Q: The target is small ribosomal subunit protein uS8 from Synechocystis sp.: MASTDTISDMLTRIRNACAVRHSTTQVPTTKMTLSIAKVLKSEGFIEDYSETGEGINKMLVLTLKYKGKTRQPLINTLQRVSKPGLRVYSPSKKIPRVLGGIGIAIVSTSHGIMTDREARRQGIGGEILCYIW

The starting binder is a nanobody: EVQLVESGGGLVQPGGSLTLSCAASGSTEDIFQEAWYRQAPGKKRELVAGISREGSALYMDSVKGRFTISRDNAKNSVYLQMNSLRAEDTAVYYCAAQLYTGSWTEYWGQGTLVTVSS

Structure prediction before any mutation:
């Protein structure tokens, strides 16, 4: 793959780990994956994240959240929105609310990776990376 | 451009059932997400249930276990099966869809009234 979609890879690893109820999953550490993990933690979708390894072998360890006696993952759905071959952008006034605000959109802006709510608050638009709900 | 038309509302007794339908026409291949909302008189509109393009569903706690959202892609329709209806379920129910066709657009139906009364 000449151009790896690291975001799709991260979302797939999270999705697969949640499906089998693993306590953690690992993704390669990049500026992007770390930024997304920070948003997931601050929004309460994951319990924690930490880095392991050194140098080019750094991995980001995500501690997944579950609730109830059925151990239902807090992350119900991960939708890749913008992807290679079909990039999706939005000005701040048109950033969609995910299920009326129950979910979030992760937005890549000139001021960093943030939620749809924060991007609207700052009045900046960007690329809609994914929906989480 | 997408148009959404709800149907299936009506008067029903407590404990009864109704099925709401939302028929979509137009550029339906671009729909990322559909949802049912409801608005009782004097209240703010609230989410009832949502469904992703892939079929994953989410329900608000007030309806979990009683309502089921589903999609029939052949008919471009989303359904809300409502069972064990209660007086507090009385509201106008709206179907909504989110699309991207160069910009984000959210389309809404005109609503269908559900009344749960003895």
């Amino acid at each position: 793959m000449a151009s790896t979609d690291t975001i799709s890879d991260m979302l797939t690893r999270i999705r697969n780990a949640c499906a089998v109820r693993h306590s953690t999953t690992q993704v390669p550490t990049t500026k992007m994956t770390l930024s997304i993990a920070k948003v997931l933690k601050s929004e309460g979708f994951i319990e924690d994240y930490s880095e392991t390894g050194e140098g080019i072998n750094k991995m980001l360890v995500l501690t997944l959240k579950y609730k109830g006696k059925t151990r239902q993952p807090l992350i119900n759905t991960l939708q890749r929105v913008s992807k290679p071959g079909l990039r999706v952008y939005s000005p701040s006034k048109k950033i969609p609310r995910v299920l009326g605000g129950i979910g979030i959109a992760i937005v890549s802006t000139s001021h960093g990776i943030m939620t749809d709510r924060e991007a609207r608050r700052q009045g900046i638009g960007g690329e809609i990376l994914c929906y989480i709900w | 451009e997408v148009q959404l038309v709800e149907s299936g509302g009506g008067l029903v007794q407590p404990g009864g059932s109704l099925t709401l339908s939302c028929a979509a026409s137009g550029s339906t291949e671009d729909i990322f997400q559909e949802a049912w909302y409801r608005q009782a008189p004097g209240k703010k509109r609230e989410l009832v249930a949502g469904i992703s393009r892939e079929g994953s569903a989410l329900y608000m706690d007030s309806v979990k276990g009683r309502f089921t959202i589903s999609r029939d892609n052949a008919k471009n329709s989303v359904y809300l099966q409502m069972n064990s209806l209660r007086a507090e379920d009385t509201a106008v129910y709206y179907c909504a869809a989110q699309l991207y066709t160069g910009s984000w657009t959210e389309y809404w139906g005109q609503g269908t009234l559900v009344t749960v009364s003895s």

All structures and binding outcomes here are computed predictions, not measurements.

Numbering each chain sequentially, what does F32W/A35F do in the binder's CDR1?

A: Phe32 rests against the target's Val81, and Ala35 grazes its Leu99. The mutant is far inferior by the score, with no reliable pose. The larger side chains may crowd the interface. The starting design remains the template.

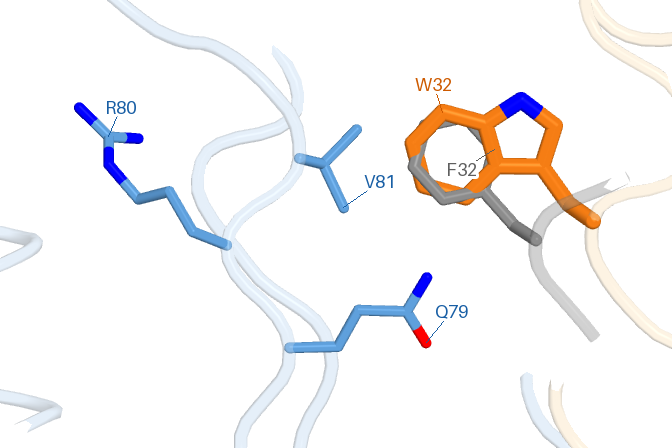
F32W is shown with target Gln79, Arg80 and Val81 (old side chain gray, new orange, target blue). The close-ups each come from a single predicted structure, whose polar contacts are dashed; a bond that most other predictions lack is treated as absent in the text.

Q: What about Q33I/S52D?

A: Gln33 in CDR1 touches target Leu99 and hydrogen-bonds to its backbone, while Ser52 in CDR2 meets target Trp133. The pair is predicted to boost binding greatly and becomes the template. Ile33 contacts target Leu99 and Tyr131; Asp52 retains Trp133 and hydrogen-bonds to Tyr131. Binder Trp104 loses that tyrosine, but engaging it through both nonpolar packing and a hydrogen bond probably outweighs this.

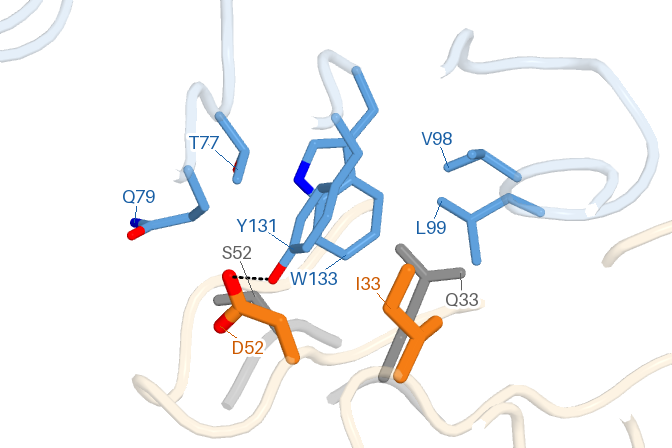
Q33I/S52D appears with target Leu99, Tyr131 and Trp133.

Q: How does S56N/Y100F/S103R fare?

A: Ser56 in CDR2 touches target Thr77. In CDR3, Tyr100 lies against target Val88 and Tyr89, and Ser103 brushes Tyr89. The predicted effect is positive, and all three substitutions carry forward. Asn56 keeps Thr77, Phe100 meets target Val81, Val88 and Tyr131, and Arg103 reaches target Pro91. Binder Gly102 and Trp104 gain backbone hydrogen bonds to Tyr89's backbone, which may fasten CDR3 along that strand.

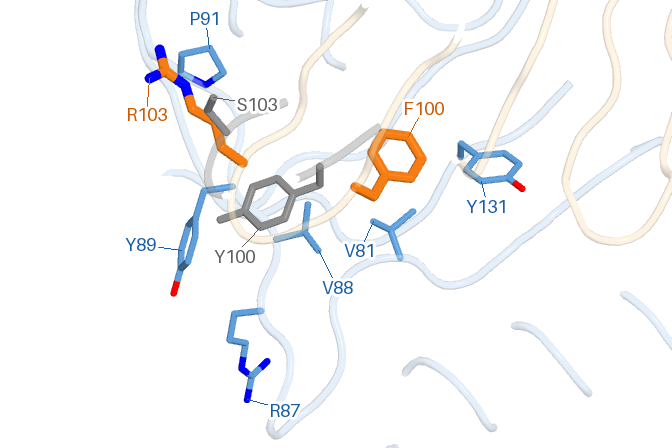
Y100F/S103R is drawn with target Val81, Val88, Pro91 and Tyr131.

Q: And I33K/Q98W/W104E?

A: Ile33 touches target Leu99, Tyr131 and Trp133, and Gln98 in CDR3 hydrogen-bonds to target Arg97's backbone. Trp104 nestles among target Ser90, Pro96, Arg97, Val98, Ala105, Asp116 and Ile128. These substitutions are predicted to diminish binding sharply, and no dependable pose emerges. Placing charges at two largely nonpolar contacts is a plausible cause.

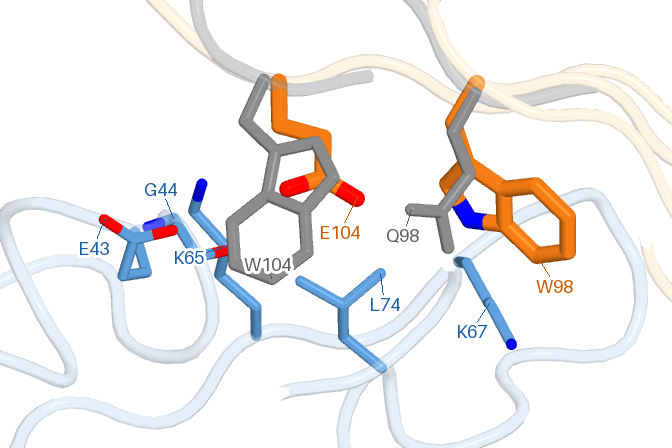
Q98W/W104E is shown with target Glu43, Lys65 and Lys67, the template overlaid on the mutant's pose.

Q: What happens with G50V/W104L?

A: Gly50 in CDR2 skims target Leu99, and Trp104 fills the target's pocket around Pro96 and Ile128. The predicted effect is strongly negative, leaving the binder's placement uncertain. Leucine may be too small to replace the indole ring, and valine may crowd position 50.

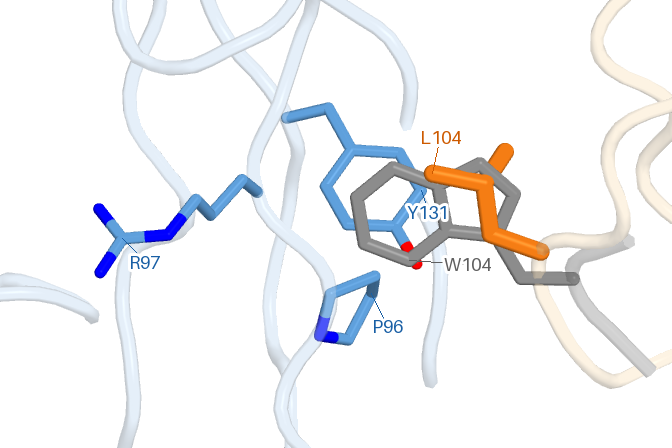
W104L appears with target Pro96, Arg97 and Tyr131, the template overlaid on the mutant's pose.

Q: How about Q98E/R103D/W104Y?

A: Gln98 bonds to target Arg97's backbone, Arg103 leans on target Pro91, and Trp104 occupies the pocket. By the score, this mutant is far inferior. Glu98 bonds to target Leu99's backbone instead, Asp103 makes only glancing contacts, and Tyr104 retains just target Pro96. Lost pocket packing probably contributes.

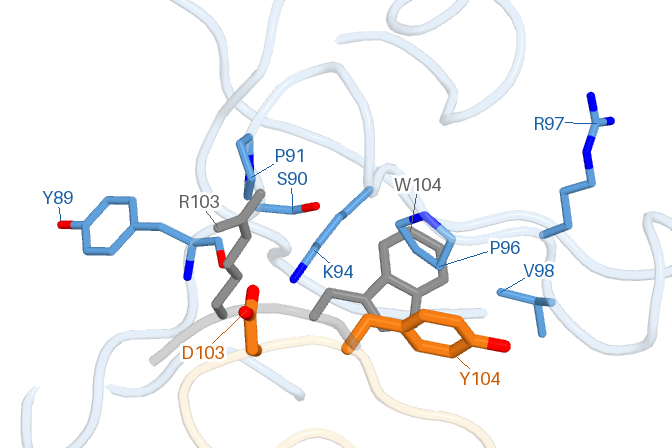
R103D/W104Y is shown with target Pro91, Lys94 and Pro96.

Q: What does E29S/W104Y do?

A: Glu29 in CDR1 has no consistent target contact, whereas Trp104 holds the pocket and bonds to target Tyr89. The pair is predicted to diminish binding greatly, with no trustworthy pose. Since position 29 lies outside the interface, suspicion falls on tyrosine's smaller ring, although W104Y is not isolated.

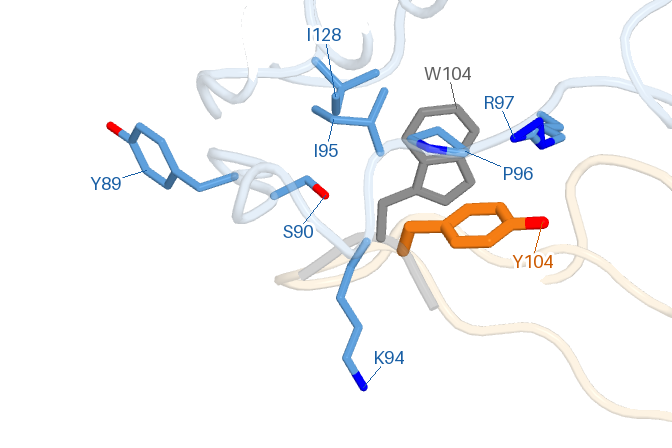
W104Y is drawn with target Tyr89, Pro96 and Ile128.

Q: And R103Y/W104Y?

A: Arg103 contacts target Pro91, beside Trp104's pocket. The predicted effect is heavily negative. No convincing pose is found, suggesting that two neighboring aromatic rings cannot stand in for one well-seated tryptophan.

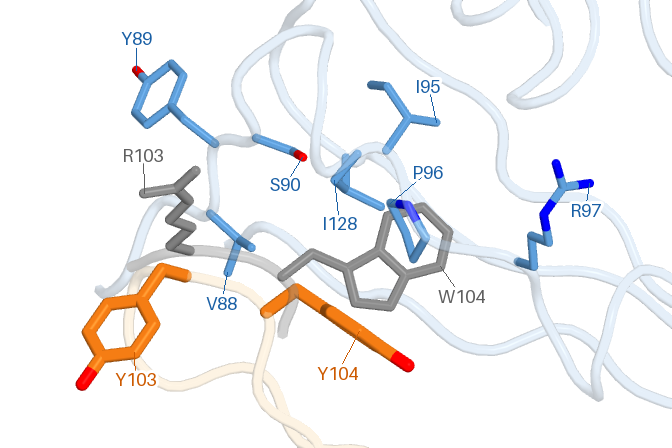
R103Y/W104Y appears with target Tyr89, Ser90 and Pro96.

Q: What comes of E54T/F100Y/G102S?

A: Glu54 in CDR2 grazes target Gln79, Phe100 contacts target Val81, Val88 and Tyr131, and Gly102 pairs with target Tyr89's backbone. The mutant is far inferior by the score. Thr54 and Ser102 preserve the old contacts, but Tyr100 bonds to target Arg80's backbone and leaves Tyr131, which also loses its hydrogen bond from binder Asp52. The added hydroxyl may favor an arrangement that holds Tyr131 less well.

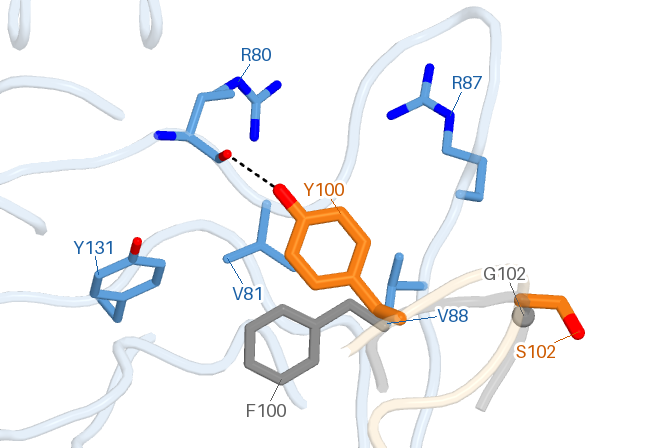
F100Y/G102S is shown with target Arg80, Val81, Val88 and Tyr131.

Q: How does D52N/F100L/W104Y compare?

A: Asp52 and Phe100 both engage target Tyr131, and Trp104 sits in the pocket. This mutant is inferior by the score. Asn52 bonds to target Thr77 instead, Leu100 touches target Gln79 and Tyr131, and Tyr104 has no lasting contact. The vacated pocket probably hurts, though the contacts do not explain why the loss is milder than in the other W104Y mutants.

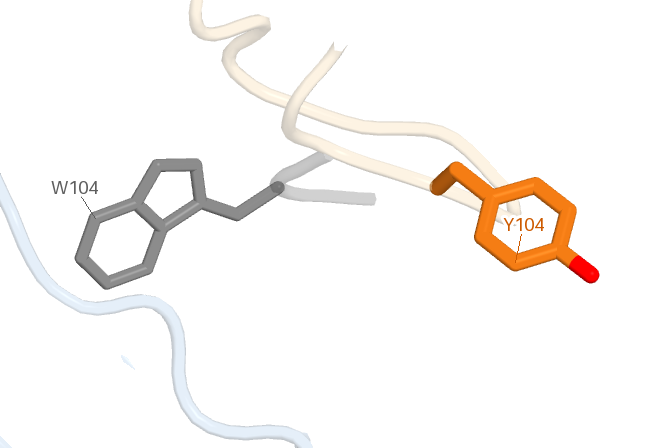
W104Y is shown with the template overlaid on the mutant's pose and no target residue near enough to draw.

Q: What about Q98Y/W104V?

A: Gln98 supplies the bond to target Arg97's backbone, and Trp104 the pocket packing. A large negative effect is predicted, without a settled pose. Valine probably reaches too little of the pocket, and tyrosine may not reproduce glutamine's hydrogen bond.

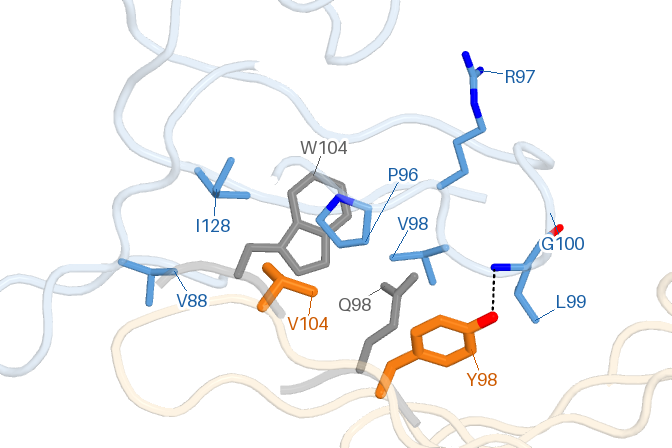
Q98Y/W104V appears with target Pro96, Arg97, Leu99 and Ile128.

Q: And A57D/F100M?

A: Ala57 in CDR2 brushes target Trp133, while Phe100 lies against target Val81, Val88 and Tyr131. The mutant is superior by the score and becomes the template. Asp57 only skims target Asn76 and Trp133, Met100 keeps Val81 and Tyr131, and binder Ile33 loses target Leu99. Flexible methionine may fit more comfortably, but the contacts offer no clear explanation.

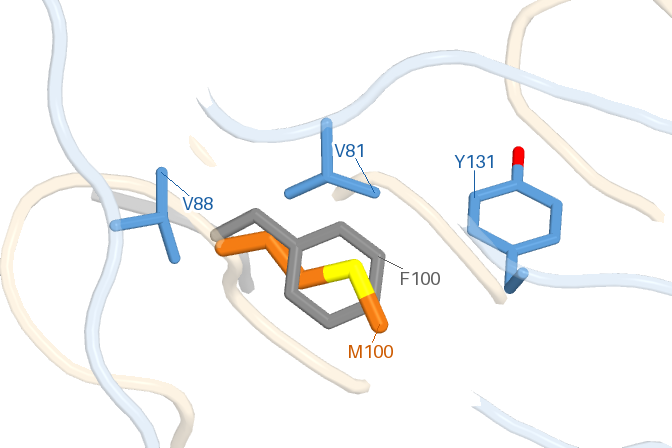
F100M is drawn with target Val81, Val88 and Tyr131.

Q: What does R103D/W104Y do on this template?

A: Arg103 touches target Pro91, and Trp104's pocket now includes target Ile95. The substitutions are predicted to diminish binding steeply. Asp103 meets target Lys94, and Tyr104 touches Lys94, Ile95 and Pro96, apparently staying at the pocket's rim. Binder Ile33 and Asp52 both lose target Tyr131, so the disturbance seems to spread beyond CDR3.

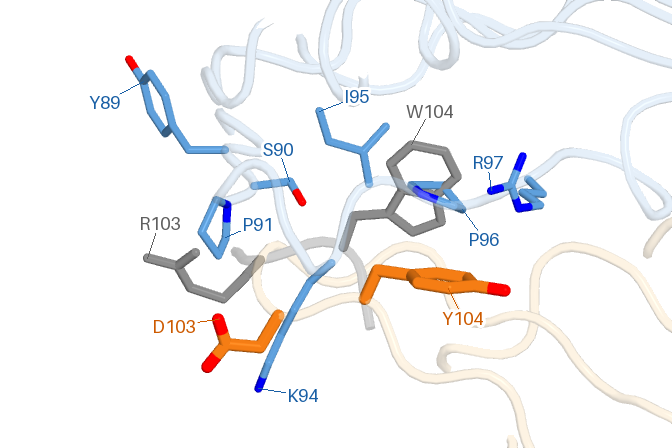
R103D/W104Y appears with target Pro91, Lys94, Ile95 and Pro96.

Q: How does T101F/W104Y turn out?

A: Thr101 in CDR3 lightly touches target Val88, and Trp104 fills the pocket. By the score, the mutant is far inferior. The pose shifts: Phe101 lies against target Leu86 and Val88, while Tyr104 merely grazes target Lys94. The added nonpolar contact apparently cannot repay the loss of the pocket.

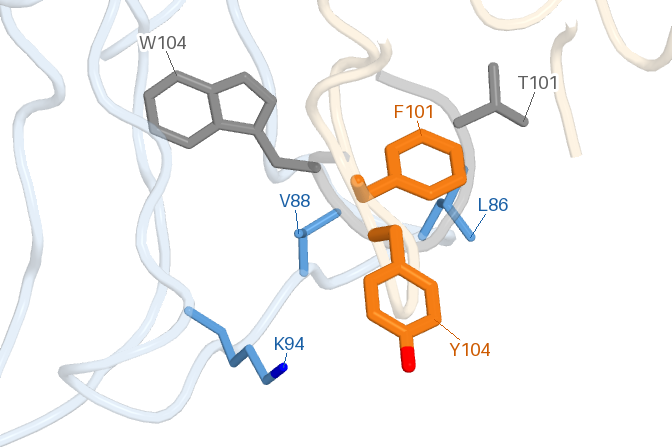
T101F/W104Y is shown with target Leu86, Val88 and Lys94, the template overlaid on the mutant's pose.

Q: What happens with N56T/M100V/W104M?

A: Asn56 touches target Thr77, Met100 spans target Val81 and Tyr131, and Trp104 occupies the pocket. The predicted effect is strongly negative, and no reliable pose results. Methionine lacks the broad, flat surface the pocket seems to need, and valine may be too short at position 100.

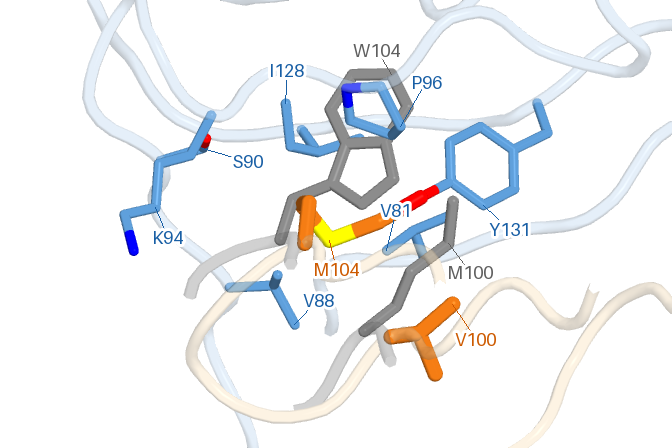
M100V/W104M is drawn with target Val81, Pro96, Ile128 and Tyr131.

Q: Which design is best overall?

A: The template carrying Q33I/S52D/S56N/A57D/Y100M/S103R is far superior to the start by the score and has a confidently predicted interface. Its sequence is: EVQLVESGGGLVQPGGSLTLSCAASGSTEDIFIEAWYRQAPGKKRELVAGIDREGNDLYMDSVKGRFTISRDNAKNSVYLQMNSLRAEDTAVYYCAAQLMTGRWTEYWGQGTLVTVSS

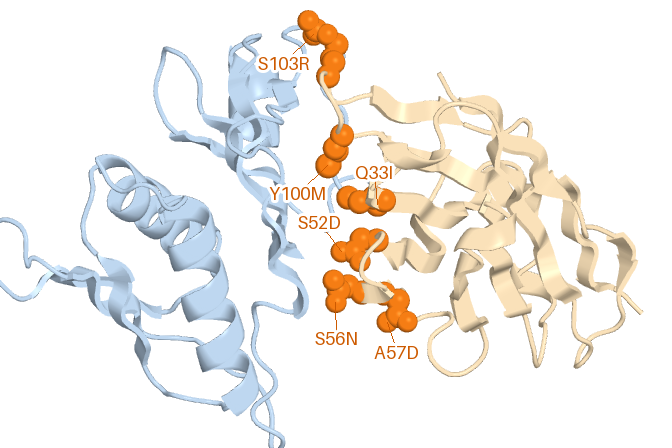
The whole complex shows the target in pale blue and the binder in pale orange, with substituted side chains as orange spheres.

Q: What does this target want from a binder?

A: The predictions favor tryptophan at binder position 104, filling the target's pocket around Pro96, Val98 and Ile128, with the CDR3 backbone paired to target Tyr89. They also favor surrounding target Tyr131 with nonpolar side chains, binder Ile33 and Met100, and a hydrogen-bond acceptor, Asp52. Binder Asn56, Asp57 and Arg103 accompany gains, but their individual contributions are unknown.

In the modelled interface, binder Leu47, Leu58 and Met60 cover the target's nonpolar Leu99 and Ile102 patch, while binder Tyr37 and Gln98 hydrogen-bond to the backbones of target Gly100 and Arg97, respectively.

The predictions disfavor enlarging binder positions 32 and 35 together, and combinations that sacrifice Asp52's bond to target Tyr131. Above all, they disfavor replacing Trp104: although it is never changed alone, every mutant lacking it is inferior by the score, even with aromatic tyrosine in its place.